Designing a nanobody against an EssD-like domain

The target is a type VII secretion system EssD-like domain-containing protein from Acrocarpospora pleiomorpha.

Target sequence: MYCNKQIPDDEEAAKYIKPPGWPKKNKLIGSQYEFARCHLIARQLGGAGKRDAGRDNLVTCYQKPVNNEYMKEIENDIRAAVEDGQNIGYTVIPEYDSDQSDKPDRIRMIAISGENDGLHVNACFLNQPVVQTNYGQNC

Starting nanobody: QVQLQESGGGLVQAGGSLRLSCAASGSIFYIRSMGWYRQAPGKQREFVAISKVAGKDYAGSVKGRFTISRDNAKNTVYLQMNSLEPEDTAVYYCNVDLLLNEYWGQGTQVTVSA

Backbone model:
């Protein structure tokens, strides 16, 4: 199972990791910081020695609305499906328009239940601080 | 946008069965839930059944008689209605909840005669 609501306590230490494209100063926009660390939980390459795995599991994204609304709501739904006993295949794919991009231009979330009547997510968002409605599988 | 197409309504005698369908089409990236509501003349719209991210729920009055199911490949929800009673007579509305938006069908009439 790639989706895991049981985030280890050392995931809290991830707040000190600076993914590519992290700002020198993360400005407040109202009551929230402009940027957030977004997780790519299905991207493990190895086993032991896991501090570097935390760094590989993070990308720079806008806090609002990308992290705190779009991704958060889908992550909550994935958690609910796992708690319901579904087996979820879950992948977050950062997408880049060019080799020059430090942070992803788009984020794709795919979460598919092994059950025919279960969770089925294939969503794509722009990594931008703007409201996005009715985006389909292609953004 | 998203379009909803309901079908399967009609006239049936008490004790009979009907199967409603609602297909969602259009610019859809994620359907969180699909469900059914109904409204009898002069009454408020009431909940019937919902297929959620995790599990299904039914109104007490239909539990055991109605079954909701979902075909994710077709973005379609079904309501199998068995042991129909005259009190089930209503317009049945499909409801689809996306991450950011909610959509309603136009409704399909179900009439159960004594």

The site combines a helical face, including target Glu73, Ile74 and Asp77, with a strand around Val121 and neighbouring loops. Residues are numbered sequentially along each chain, not by an antibody scheme. Every structure and outcome here comes from computation, with nothing measured in the laboratory. Each variant adds substitutions to the incumbent, the best binder so far, and is compared with it.

1. Problem: Is predicted binding better after Tyr30 to Arg and Lys56 to Arg? Solution: No, it is far worse, and the variant has no reliable placement. In CDR1, Tyr30 lay against target Ile74, Leu119 and Val121 and hydrogen-bonded to Asp77, while CDR2's Lys56 paired with target Asp117. Arg56 keeps its charge, so burying a charge at position 30 is the likelier problem.

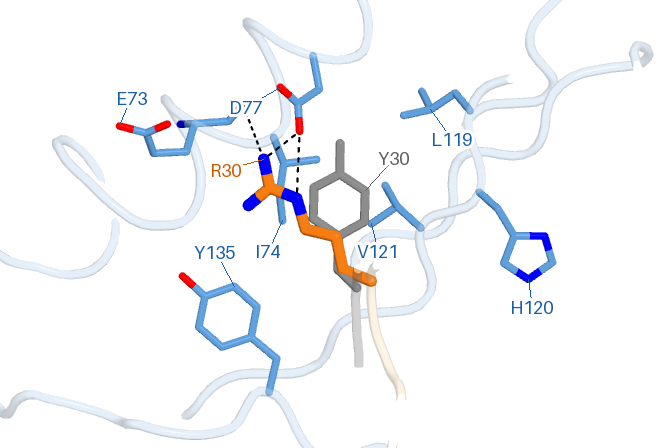
Tyr30 to Arg near target Ile74, Asp77 and Val121, with the old side chain gray, the new orange and target residues blue. Throughout, dashed lines are the polar contacts of just the one model drawn; only those that persist from model to model count as bonds in the text.

2. Problem: Is the variant with Ile28 to Gln and Tyr30 to Lys worth synthesizing for tighter binding? Solution: No, it is predicted to bind worse, and its position is uncertain. Ile28 only grazed target Gly136, so suspicion again falls on trading a ring for a flexible cation beside hydrophobic residues.

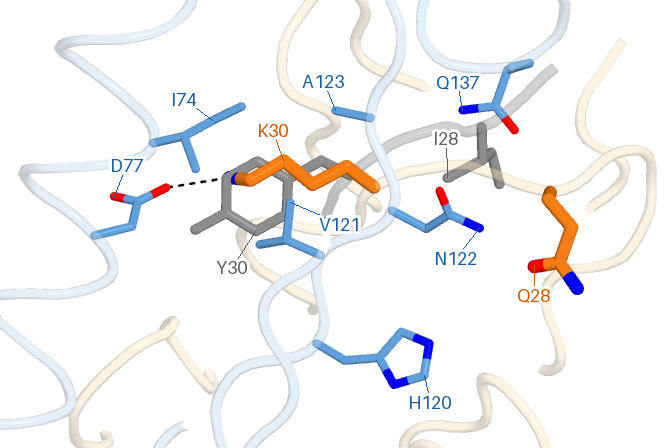
Tyr30 to Lys and Ile28 to Gln, with target Ile74, Val121 and Gln137.

3. Problem: Do Ser27 to Gly, Phe29 to Gly and Tyr30 to Trp increase predicted binding, decrease it or leave it unchanged? Solution: They increase it, making a new incumbent. Phe29's side-chain contacts give way to backbone hydrogen bonds from Gly29 to target Asn122 and Tyr135, and Gly27 adds one to Gln137. Trp30 keeps the bond to target Asp77 and reaches Glu73 and Tyr135. Glycines may let CDR1 lie closer while the larger ring covers more surface, but the credit is shared.

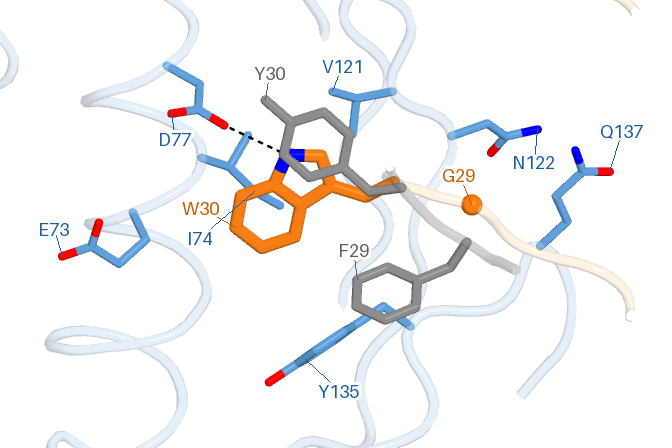
Tyr30 to Trp and Phe29 to Gly, with target Asp77, Asn122 and Tyr135.

4. Problem: Do Ser33 to Gly and Leu100 to Asp hurt or help? Solution: Neither, by prediction, so the incumbent stays. Position 33 makes no lasting contact either way. In CDR3, Asp100 replaces leucine's glancing contacts with a hydrogen bond to target Tyr135, perhaps offset by Asn101 leaving target Thr133.

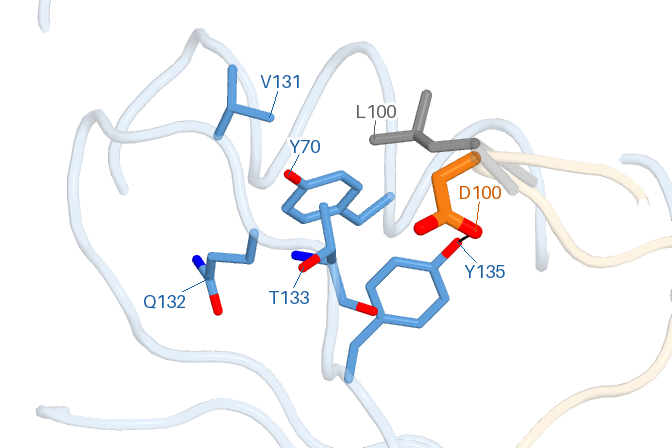
Leu100 to Asp, with target Tyr70, Thr133 and Tyr135.

5. Problem: Do Gly29 to Ala and Arg32 to Pro improve binding, or are they a liability? Solution: They are a large predicted liability, leaving no dependable model of the complex. Proline cannot make Arg32's salt bridges with target Glu73 and Asp77, and alanine may disturb Gly29's backbone pairing. Either could be responsible.

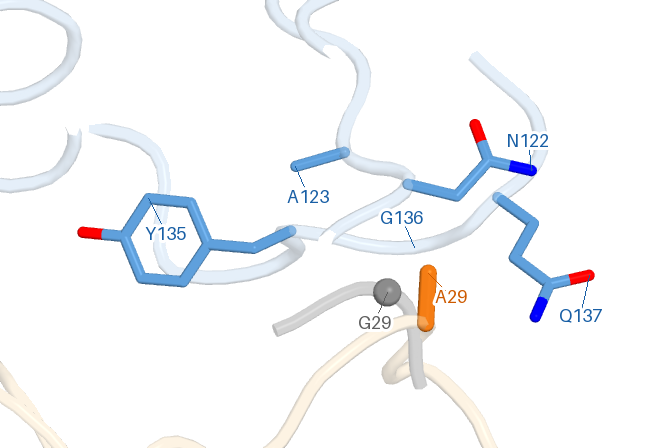
Gly29 to Ala, laid onto the earlier design's pose, with target Asn122 and Tyr135.

6. Problem: Do Gly27 to Ala and Trp30 to Ser give the target a stronger partner? Solution: No, a much weaker one is predicted. Ala27 loses the backbone bond to target Gln137. Of tryptophan's contacts, Ser30 retains only target Val121, probably being too small to span helix and strand.

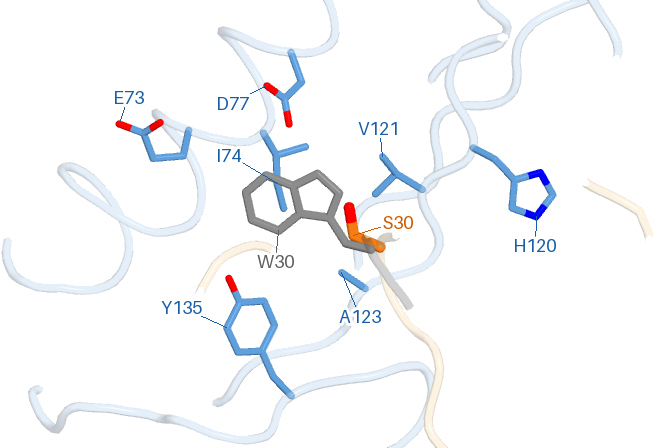
Trp30 to Ser, with target Ile74, Asp77 and Val121.

7. Problem: Is binding better after Gly29 to His and Leu100 to Tyr? Solution: No, it is computed to be worse. Tyr100 gains a hydrogen bond to target Glu69 and rests against Tyr70 and Val131. However, the backbone bonds from position 29 to target Tyr135 and from Gly27 to Gln137 disappear, suggesting that histidine displaces CDR1.

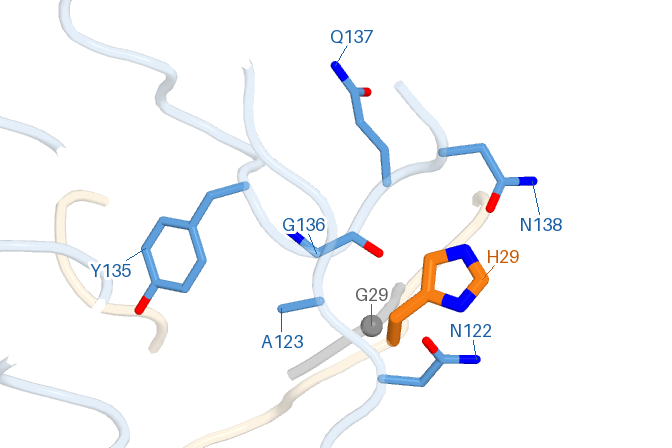
Gly29 to His, with target Asn122, Tyr135 and Gln137.

8. Problem: Is the variant with Gly27 to His, Gly29 to Leu and Ala54 to Met worth making? Solution: No, far weaker binding is expected, and the complex is uncertain. Both glycines bonded to the target's backbone, and Ala54 sat against target Ala80 and Asp84. Added bulk could disrupt any of these close approaches.

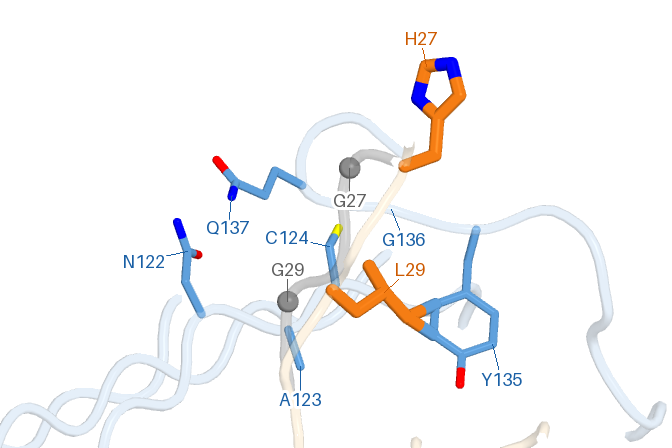
Gly29 to Leu and Gly27 to His, with target Asn122, Tyr135 and Gln137.

9. Problem: How should the effect of Val53 to Met and Asn101 to Leu be classified? Solution: Predicted binding decreases sharply. Leu101 still touches target Thr133. Met53 keeps target Leu119 but loses valine's contact with Asp77 and backbone bond to Gln86. Lys56's salt bridge and Gly27's backbone bond also go, so the longer side chain may unseat CDR2 and shift the binder.

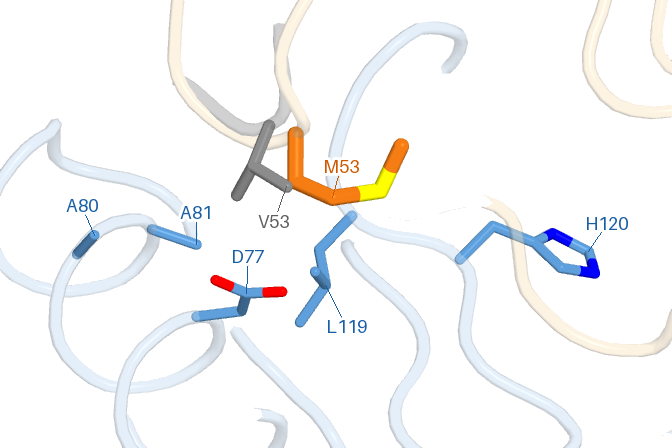
Val53 to Met, with target Asp77, Ala80 and Leu119.

10. Problem: Do Ser33 to Gly and Leu100 to Tyr hurt or help? Solution: They help in the prediction, and this becomes the incumbent. Where leucine only brushed the surface, Tyr100 hydrogen-bonds to target Glu69 and lies against Tyr70 and Val131. Variant 4 also had Gly33, so the advantage over it belongs to tyrosine, probably through its reach and hydroxyl-bearing ring.

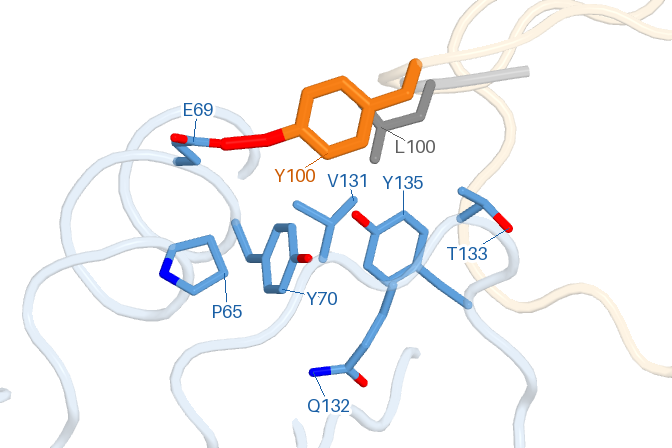
Leu100 to Tyr, with target Glu69, Tyr70 and Val131.

11. Problem: Are Trp30 to Ile and Gly55 to Lys an improvement or a liability? Solution: A severe liability, as modelled. Ile30 keeps target Ile74 and Val121 but loses Glu73, Tyr135 and the hydrogen bond to Asp77, suggesting that hydrophobicity alone is insufficient. Lys55 finds no steady partner, although glycine lay near target Asp84.

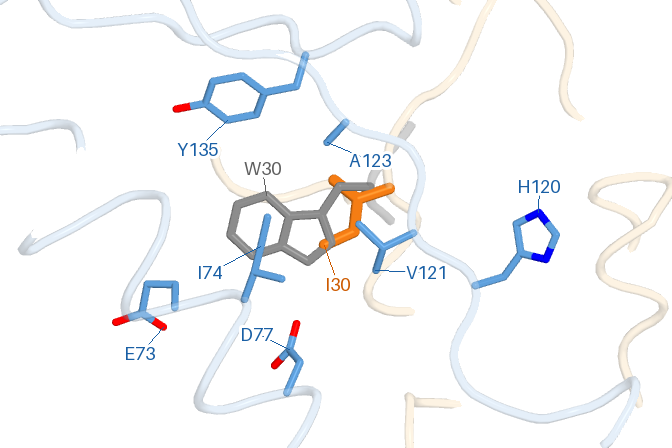
Trp30 to Ile, with target Ile74, Asp77 and Val121.

12. Problem: Do Arg32 to Lys, Ala54 to Ser and Leu99 to Val make a stronger partner? Solution: No, a far weaker one is expected. Lys32 pairs only with target Asp77, whereas arginine's broad guanidinium also engaged Glu73. Ser54 leaves target Ala80 and Asp84, and the shorter Val99 keeps Tyr135 but loses Tyr70 and Glu73. These conservative substitutions each cost contacts.

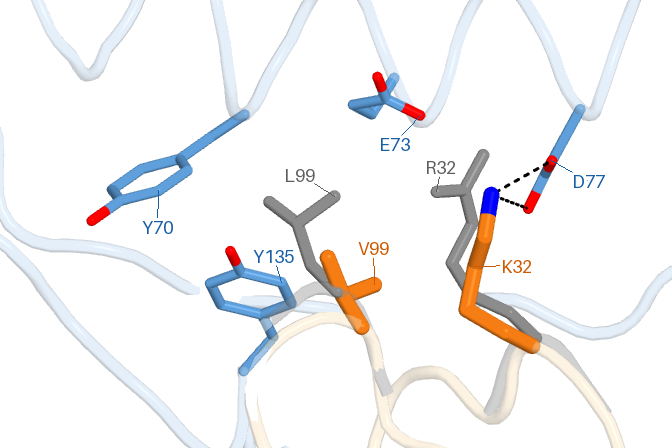
Leu99 to Val and Arg32 to Lys, with target Tyr70, Glu73 and Asp77.

13. Problem: Is binding better after Gly27 to Ser and Tyr100 to Leu? Solution: No, the prediction is worse. Restoring these starting residues removes two hydrogen bonds, to target Gln137 and Glu69 respectively. Leu100 touches target Tyr70 and Tyr135, but has no hydroxyl to offer an acid.

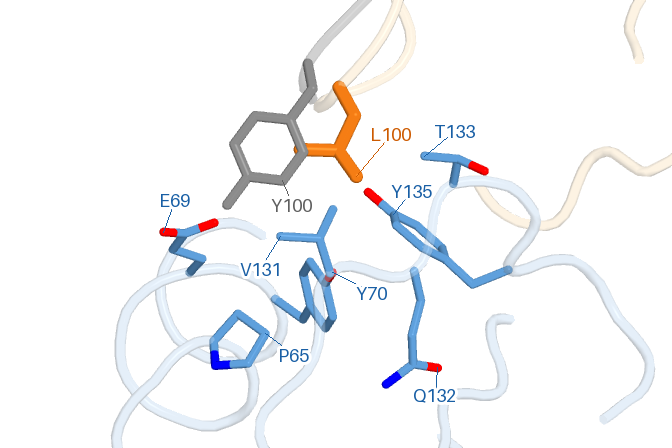
Tyr100 to Leu, with target Glu69, Tyr70 and Tyr135.

14. Problem: Is the variant with Gly29 to Thr, Arg32 to Phe and Leu98 to Ile worth synthesizing? Solution: No, it is predicted to bind far worse, with no trustworthy placement. Leu98 only skimmed target Thr133 and Asn134. The likelier costs are a branched side chain where Gly29 paired with the target's backbone, and an uncharged ring facing two acids.

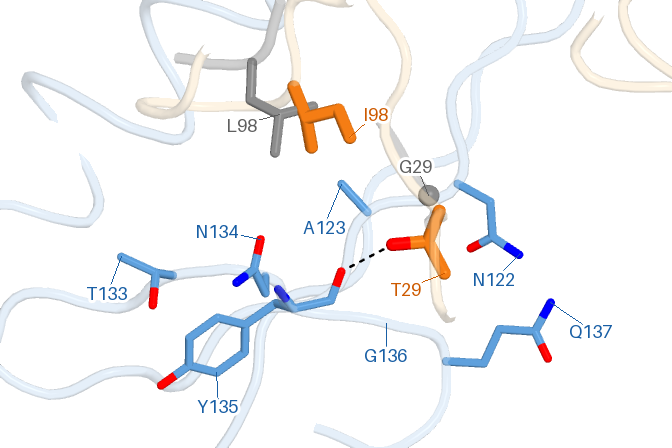
Gly29 to Thr and Leu98 to Ile, with target Asn122, Thr133 and Tyr135.

15. Problem: Do Arg32 to Pro and Leu99 to Thr raise binding, lower it or leave it unchanged? Solution: They lower predicted binding greatly. Pro32 forfeits both salt bridges, and Lys56 loses its own with target Asp117. Thr99 gives up target Tyr70 and gains a hydrogen bond to Glu73, apparently too little compensation.

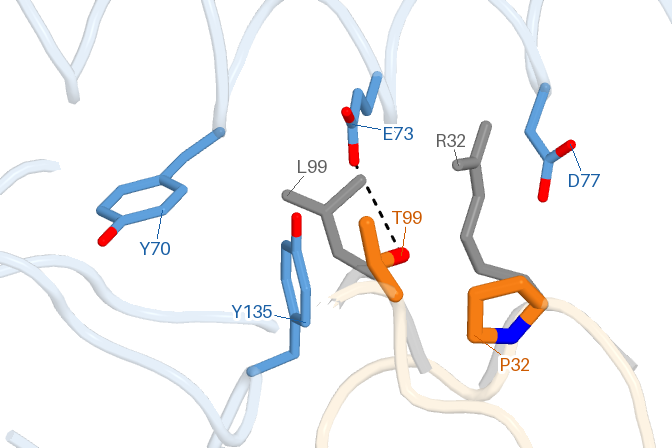
Leu99 to Thr and Arg32 to Pro, with target Tyr70, Glu73 and Asp77.

16. Problem: Do Ile28 to Leu and Asp97 to Lys hurt or help? Solution: They are predicted to help, and both enter the incumbent. Position 28 still only grazes the target loop around Tyr135, and position 97 has no steady contact before or after. Trp30 picks up target Tyr70 as Tyr100 releases it. These contacts do not explain the gain.

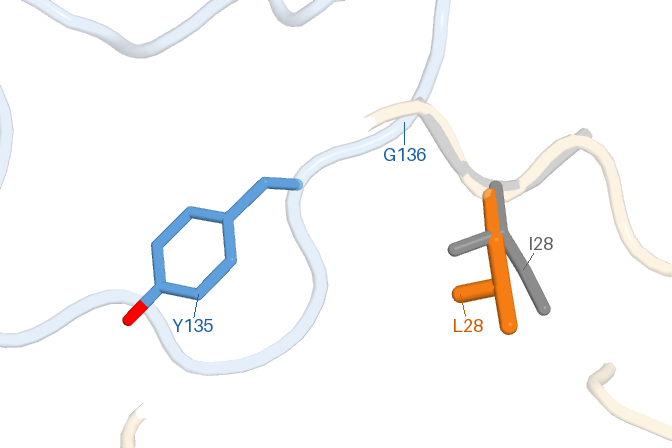
Ile28 to Leu, with target Tyr135 and Gly136.

17. Problem: Are Leu28 to Glu and Val53 to Trp an improvement or a liability? Solution: A major liability in the prediction. Glu28 loses leucine's light contacts. Trp53 adds target Gly118 and His120, but Lys56's salt bridge and Gly29's bond to target Tyr135 vanish. As with methionine, bulk at position 53 may push neighbouring residues out of place.

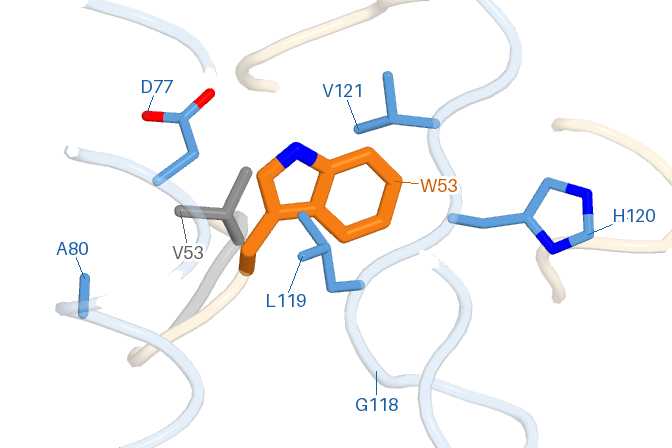
Val53 to Trp, with target Asp77, Leu119 and His120.

18. Problem: Do Trp30 to Tyr and Tyr100 to Arg give the target a stronger partner? Solution: No, a weaker one is predicted. Tyr30 keeps the bond to target Asp77 and gains Leu119, but loses Tyr70, Glu73 and Tyr135. Arg100 forms salt bridges with target Glu69 and Glu73, which apparently fail to offset the smaller ring and the loss of Lys56's salt bridge.

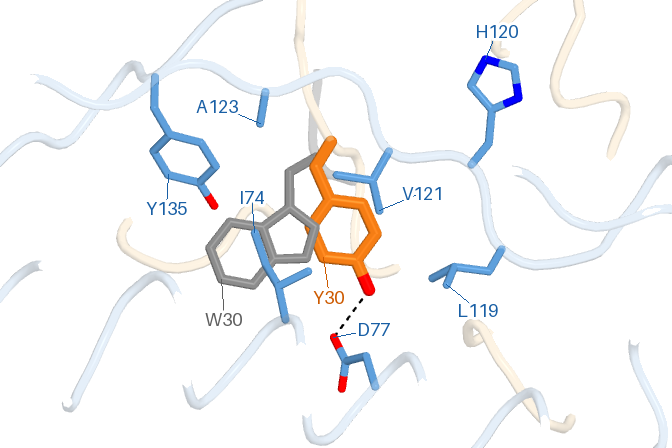
Trp30 to Tyr, with target Ile74, Asp77 and Tyr135.

The best design is variant 16, which carries Gly27, Leu28, Gly29, Trp30, Gly33, Lys97 and Tyr100. Its interface is confidently modelled, and its predicted binding is far better than the starting nanobody's.

Final sequence: QVQLQESGGGLVQAGGSLRLSCAASGGLGWIRGMGWYRQAPGKQREFVAISKVAGKDYAGSVKGRFTISRDNAKNTVYLQMNSLEPEDTAVYYCNVKLLYNEYWGQGTQVTVSA

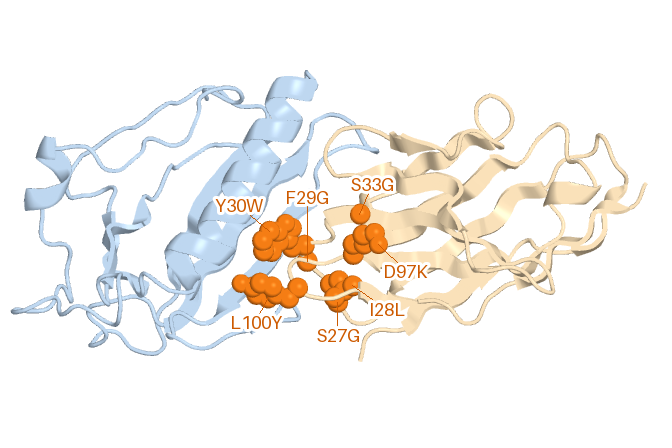
The final complex, with the target pale blue, the binder pale orange and side chains that differ from the start as orange spheres.

The predictions favor a large aromatic residue at binder position 30, best of all tryptophan, covering target Ile74, Val121 and Tyr135 while hydrogen-bonding to Asp77. They favor glycines at 27 and 29 for backbone pairing, and Arg32 to bridge target Glu73 and Asp77. In CDR2, compact Val53 and Ala54 suit the surface, with Lys56 meeting target Asp117 and framework Arg70 and Asn72 bonding to the same loop. In CDR3, Leu99 supplies hydrophobic contact and Tyr100 a hydrogen bond to target Glu69.

Although most substitutions were tested in combination, the predictions argue against charged or nonaromatic residues at 30, side chains at 27 and 29, replacing Arg32, enlarging Val53 and shortening Leu99. A new contact seems to be of little use when it comes at the expense of these established ones.